The target is a bacterial DUF86 domain-containing protein.

Target sequence: MGQRESNLLWLRDMLDHILSCQQQLEWTTDSQAVHVLTEVMLRDLDRCQRLCQGIHRRAEQHATAV

Starting antibody Fv, with each chain numbered sequentially: VH: QVQLVQSGAEVKKPGSSVKVSCKASGYSFTSSIIHWVRQAPGQGLEWMGIINGFSGVTYYNQRFKGRVTITADESTSTAYMELSSLRSEDTAVYYCARESNSSLALAYWGQGTLVTVSS VL: DIVMTQTPLSLSVTPGQPASISCRSSQSLLKKNGNTYLHWYLQKPGQSPQLLIYKASNRASGVPDRFSGSGSGTDFTLKISRVEAEDVGVYYCMQNGDFPETFGQGTKLEIK

Predicted complex (target, then binder):
């Protein structure tokens, strides 16, 4: 509902999907499948970084205001 | 080649709801990150929200909180945006757009759907 | 919310002359991974927006090399080295580094 809750939900979703891709990589040897899985993982990792940095910036703002 | 085809124009009365569809076709693999963007006549682009097409997880612009619902059906490669409690200010062209995994930007856009809200 | 401010809002250019559009963000768009989440779109009359430049300086597929993007942090520029008639439309900068994602208000390019 709130923006913090939505950010955390997205972060969990991305992390769950990255783990799922890693699990598939453990048994997938086809080069096209590996390319697709890693491309999706890189996208999801990028989103995780953006989400984490937003949360971190907000926490820094609260810390410096005290 | 990714193509996004949206449902046709709609005329709605204040207080009603509208649901716009966005169907993808082409080489795009599986899960997609889909955005909805609107543009009122003579105005700029306004970001409405985003959905992860494979998980259904969403994020909405707070300007629309409580009125916008974005959904996706990955099996049909179709995303939906529903806007409720329509007002005349909601008259706009509604676009869907999909991210390119390589650019992380909105590389593919639908043709737009005009929604007119008038009494 | 990150506010994106474009200048000028309107630009009239003689064909063959250069054009430059500025976009400023209320917060840095540079992330610790080194990426800058600033993109440029063109909306030609009667058309959907199309991606021109992503991550500040990368041309999208099929975009002529007369378009270039530059800048970092909060200060970004889109340049057209030689304006052509097909370049007419409204140019938007956009950030997707933080939710909610936000657009600039647009810069209308016209031919004199």
């Amino acid at each position: 509902m709130g923006q913090r809750e939505s950010n955390l939900l997205w972060l969990r979703d991305m992390l769950d999907h990255i783990l799922s891709c890693q699990q598939q990589l453990e048994w997938t040897t086809d080069s096209q499948a590996v390319h697709v899985l890693t491309e999706v993982m890189l996208r999801d990792l990028d989103r995780c970084q953006r989400l984490c940095q937003g949360i971190h910036r907000r926490a820094e703002q609260h810390a410096t205001a005290v | 080649q990714v193509q996004l085809v949206q449902s046709g124009a709609e005329v709605k009365k204040p207080g009603s709801s509208v649901k716009v569809s966005c169907k993808a076709s082409g080489y795009s693999f599986t899960s997609s990150i889909i955005h909805w963007v609107r543009q009122a006549p003579g105005q700029g682009l306004e970001w409405m929200g985003i959905i992860n097409g494979f998980s259904g997880v969403t994020y909405y612009n707070q300007r629309f909180k409580g009125r916008v619902t974005i959904t996706a059906d990955e099996s049909t490669s179709t995303a939906y945006m529903e806007l409720s409690s329509l007002r005349s200010e909601d008259t706009a062209v509604y676009y869907c757009a999909r991210e390119s995994n390589s650019s992380l930007a909105l590389a593919y856009w639908g043709q737009g759907t005009l929604v007119t809200v008038s009494s | 919310d990150i506010v994106m401010t474009q200048t000028p809002l309107s630009l009239s250019v003689t064909p063959g002359q250069p054009a430059s559009i500025s976009c400023r963000s209320s917060q840095s768009l540079l992330k610790k991974n080194g990426n800058t989440y600033l993109h440029w779109y063109l909306q030609k009359p009667g058309q959907s927006p199309q991606l021109l430049i992503y991550k500040a300086s990368n041309r999208a597929s099929g975009v002529p090399d007369r378009f270039s993007g530059s800048g970092s942090g909060t200060d970004f520029t889109l340049k057209i080295s030689r304006v052509e008639a097909e370049d007419v439309g409204v140019y938007y900068c956009m950030q997707n580094g933080d939710f909610p994602e936000t657009f600039g208000q647009g810069t209308k390019l016209e031919i004199k």

All structures and binding effects described here are computational predictions rather than experimental findings.

Following heavy I33V, heavy L104N and light G97F, the complex shows greatly impaired predicted binding. Beforehand, heavy Ile33 in CDR-H1 rests against target Trp10 and Arg43, heavy Leu104 in CDR-H3 against target Arg43 and Asp46, and light Gly97 in CDR-L3 grazes target Arg50. The variant has no reliable pose. Reduced nonpolar packing or crowding by phenylalanine could be responsible, but the edits cannot be separated.

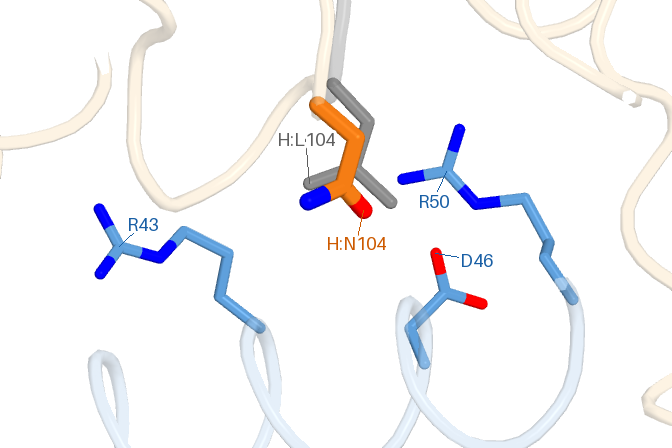
Heavy L104N, with the old side chain in gray, the new one in orange, and target Arg43, Asp46 and Arg50 in blue. Each close-up shows one of several predicted models, with close polar atoms joined by dashes; the discussion ignores those that don't recur across predictions.

Scoring of light K31S places it far above the parent sequence in predicted binding. In CDR-L1, Lys31 lies against target Gln53 and holds its positive charge near target Arg57. Serine instead forms a hydrogen bond to target Gln49, and probably relieves that repulsion. Light Asp98 also gains a salt bridge to target Arg58, while light Lys32 loses its packing against Gln53. The edit is carried forward.

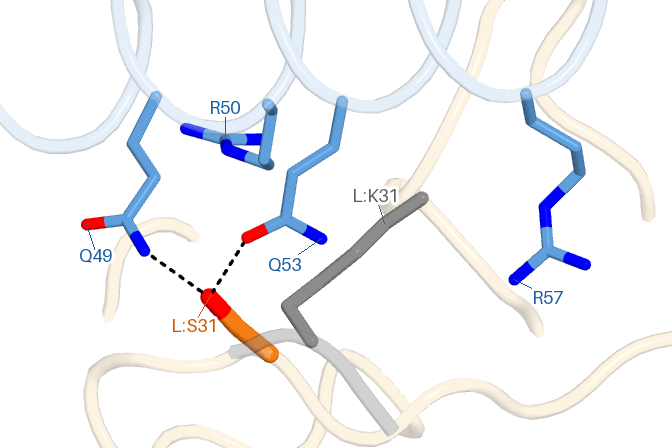
Light K31S with target Gln49, Arg50, Gln53 and Arg57.

Heavy L104P is predicted to make the antibody bind worse. Leucine lies against target Arg43 and Asp46, whereas proline only brushes Asp46 and Arg50. The compact ring probably fills this space less well and may constrain CDR-H3. A new backbone hydrogen bond between light Phe99 and target Gln3 does not appear to compensate.

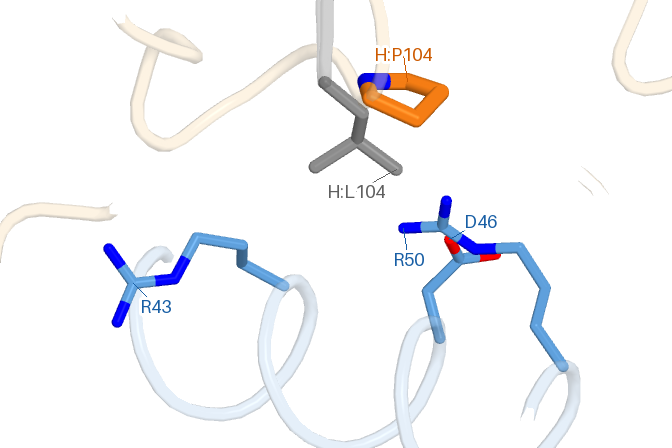
Heavy L104P with target Arg43, Asp46 and Arg50.

Consider heavy Y59L, which severely hurts modelled binding. Tyr59 in CDR-H2 forms a hydrogen bond to target Gln3 and spreads across Gln3, Ser6, Asn7 and Trp10. With leucine, the antibody cannot be placed with confidence, which suggests that this stretch of helix needs the broad ring, its hydroxyl, or both.

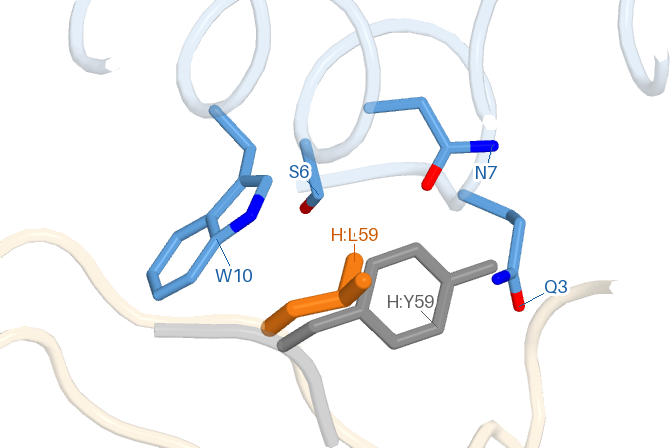
Heavy Y59L with target Gln3, Ser6, Asn7 and Trp10.

After heavy S102K, the complex shows essentially unchanged predicted binding. Ser102 in CDR-H3 only just reaches target Glu39, and lysine makes no lasting contact with the target. An opposite charge nearby evidently does not guarantee a salt bridge, and the parent sequence is retained.

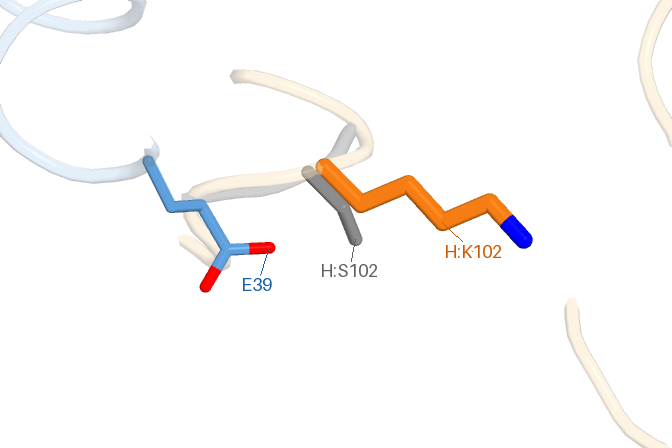
Heavy S102K with target Glu39.

The step combining heavy I51Y, heavy L104P and light Y37D ranks far below the parent sequence in computed binding. In the parent, heavy Ile51 skims target Trp10, while light Tyr37 in CDR-L1 hydrogen-bonds to target Asp46 and lies against both it and Arg50. No dependable pose emerges for the variant. The proline is already unfavorable alone, and the new aspartate may repel Asp46, although each edit's share is unknown.

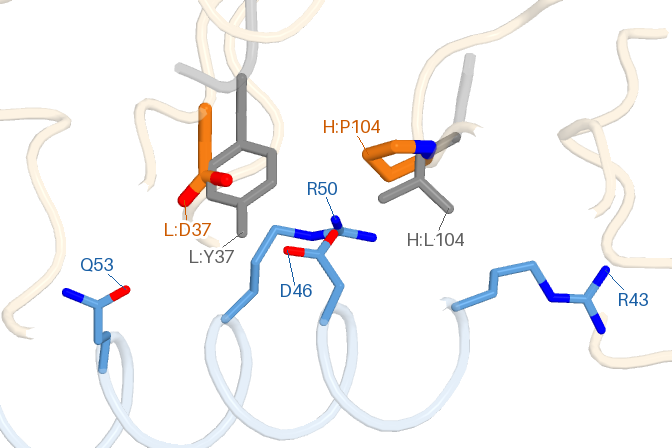
Light Y37D and heavy L104P with target Arg43, Asp46, Arg50 and Gln53.

Together, heavy I50V, heavy S102P and light Y37W are expected to make the antibody bind much worse. Valine may weaken the packing of heavy Ile50 against target Trp10, proline may distort CDR-H3, and tryptophan lacks the tyrosine hydroxyl that suits target Asp46. The modelled placement is uncertain, and none of these explanations is tested in isolation.

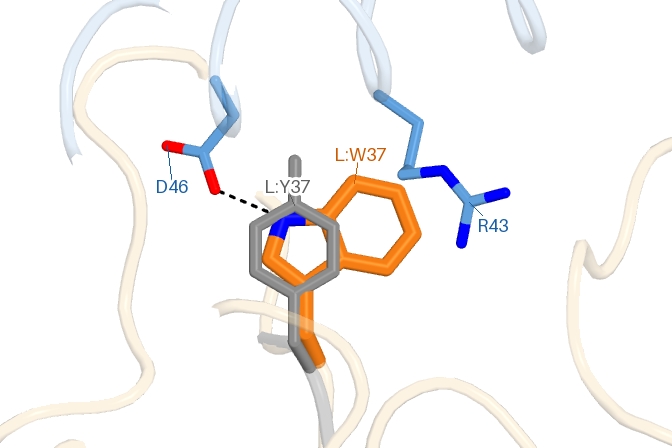
Light Y37W with target Arg43 and Asp46, the old binder superposed on the new pose.

The next edit is heavy T58L, which sharply weakens predicted binding. Thr58 in CDR-H2 makes a backbone hydrogen bond with target Trp10, and the variant yields no trustworthy pose. Leucine could in principle keep a backbone bond, so the contacts do not explain the loss.

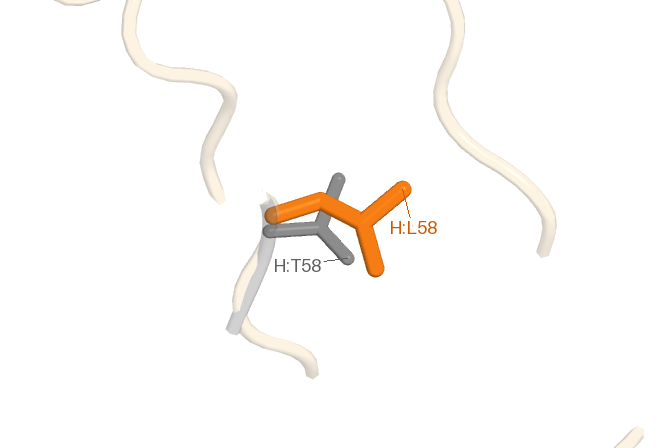
Heavy T58L, with the old binder superposed on the new pose.

Following heavy I51W, the complex shows much poorer modelled binding. Ile51 in CDR-H2 has only marginal contact with target Trp10. Tryptophan finds no stable partner on the target, and the antibody adopts a different pose. The position may support the loop from within, where a large ring would be hard to accommodate.

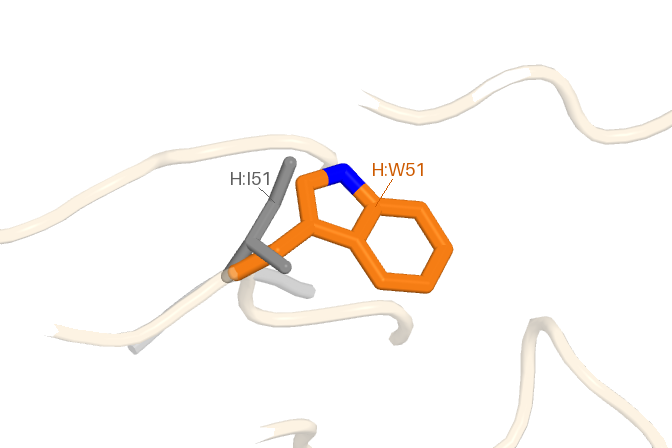
Heavy I51W, with the old binder superposed on the new pose.

Scoring of light D98L puts its predicted binding far below that of the parent sequence. Asp98 in CDR-L3 forms a salt bridge with target Arg58, whereas leucine merely grazes target Arg50, Gly54 and Arg57. Heavy Asn101 gains packing against target Arg43, and light Ser28 a backbone hydrogen bond with Arg57, but these seem a poor exchange for a negative charge beside an arginine-rich helix.

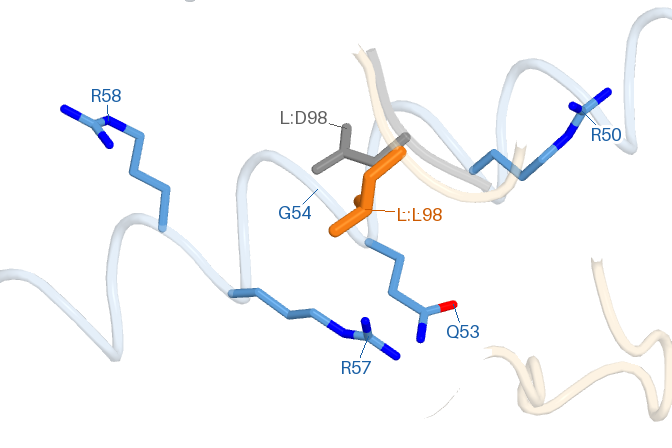
Light D98L with target Arg50, Gln53, Gly54, Arg57 and Arg58.

Light Y37F is predicted to make the antibody bind far worse. The edit keeps the ring that lies against target Asp46 and Arg50 but removes the hydroxyl, and no convincing pose remains. In this parent sequence, the hydrogen bond to Asp46 appears to be important.

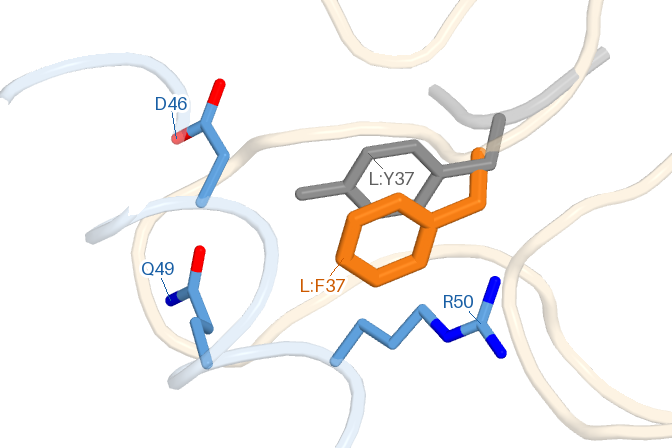
Light Y37F with target Asp46, Gln49 and Arg50.

Consider now heavy V57T, light S31M and light G97L, which together help predicted binding. In CDR-H2, heavy Val57 touches target Leu9, Trp10 and Asp13. The similarly shaped threonine keeps the Trp10 and Asp13 contacts and adds a hydrogen bond to Asp13. Light Met31 trades serine's hydrogen bond for packing along target Gln49, Arg50 and Gln53, and light Leu97 settles against Arg50, which glycine scarcely reaches.

Elsewhere, heavy Asn101 gains contact with target Arg43, and heavy Tyr59 loses its hydrogen bond to target Gln3. Both the new polar bond and fuller coverage of the target's long side chains may contribute, so no single edit can take the credit. All three are carried forward.

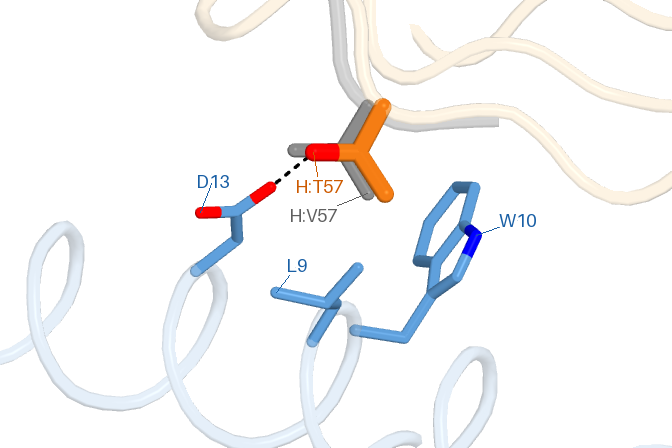
Heavy V57T with target Leu9, Trp10 and Asp13.

Following light Y37F in this new parent sequence, the complex shows about the same computed binding. Phenylalanine loses the hydrogen bond to target Asp46 but stays against Asp46 and Arg50. The contrast with the earlier Y37F step shows that an edit's effect depends on its background, and the added packing around Arg50 may now make the hydroxyl dispensable. Tyrosine is retained.

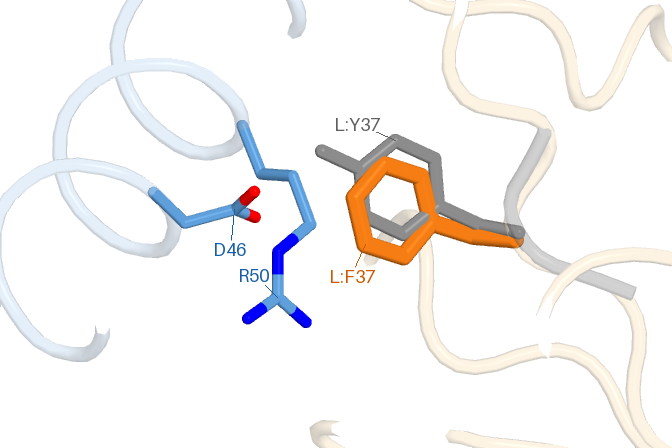
Light Y37F with target Asp46 and Arg50.

Heavy F54W ranks above the parent sequence in predicted binding. Phe54 in CDR-H2 rests against target His17. Tryptophan keeps that contact, extends to target Met14 and donates a hydrogen bond to the backbone of target Asp13, so its larger ring and indole NH plausibly explain the gain. Heavy Ser31 also comes against target Val40, while heavy Ile33 loses its packing with target Trp10. The edit is carried forward.

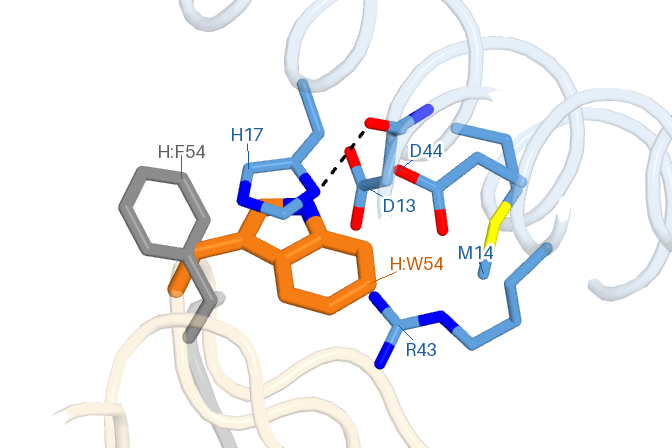
Heavy F54W with target Asp13, Met14, His17, Arg43 and Asp44.

Heavy N52I, W54Y and T57K are together expected to make the antibody bind much worse. Each original residue hydrogen-bonds to target Asp13, and between them they cover target Leu9, Trp10, Met14 and His17. The variant cannot be positioned reliably. Disruption of the network around Asp13 is a likely cause, despite lysine's complementary charge, but the step isolates no individual edit.

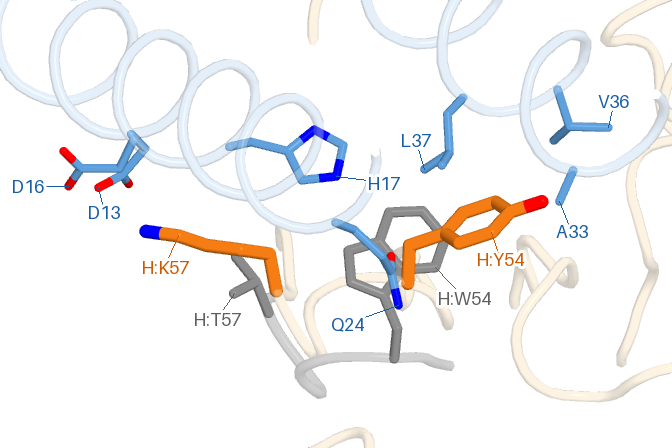
Heavy W54Y and T57K with target residues including Asp13, Asp16 and His17, the old binder superposed on the new pose.

The best design in the series carries heavy F54W and V57T with light K31M and G97L, and its predicted binding is far better than that of the starting antibody.

Final sequence: VH: QVQLVQSGAEVKKPGSSVKVSCKASGYSFTSSIIHWVRQAPGQGLEWMGIINGWSGTTYYNQRFKGRVTITADESTSTAYMELSSLRSEDTAVYYCARESNSSLALAYWGQGTLVTVSS VL: DIVMTQTPLSLSVTPGQPASISCRSSQSLLMKNGNTYLHWYLQKPGQSPQLLIYKASNRASGVPDRFSGSGSGTDFTLKISRVEAEDVGVYYCMQNLDFPETFGQGTKLEIK

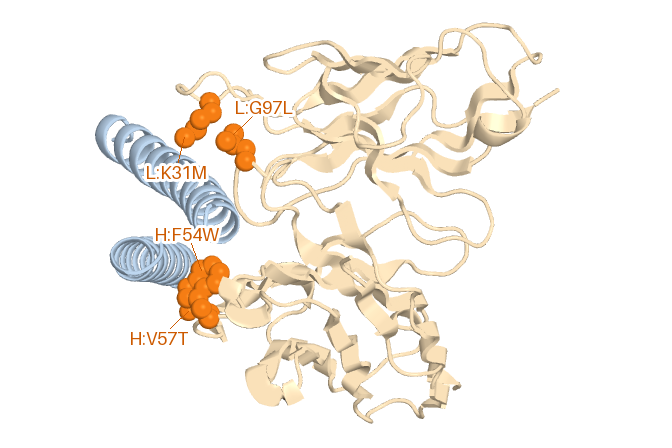
The whole final complex, with the target in pale blue, the binder in pale orange and side chains that differ from the start as orange spheres.

The predictions favor a binder that engages two helical surfaces. On the target stretch from Gln3 to His17, they favor large aromatics at heavy Trp54 and Tyr59, nonpolar packing against target Trp10 from heavy Ile50 and light Phe99, and neutral hydrogen-bond donors around target Asp13 at heavy Asn52, Ser55 and Thr57.

On the arginine-rich target stretch from Glu39 to Arg58, they favor acidic partners combined with uncharged packing. Light Asp98 pairs with target Arg57 and Arg58, and heavy Glu99 and light Glu101 with target Arg47. Heavy Leu104 covers target Arg43 and Asp46, while light Met31, Tyr37 and Leu97 surround target Arg50. Tyrosine is the safer ring at light position 37, since phenylalanine is tolerated in only one of the backgrounds tested.

The predictions disfavor a positive charge at light position 31, loss of the acid at light position 98, proline at heavy position 104 and leucine in place of heavy Tyr59. They also argue against enlarging heavy Ile51 or Thr58, even though those side chains have little direct contact with the target.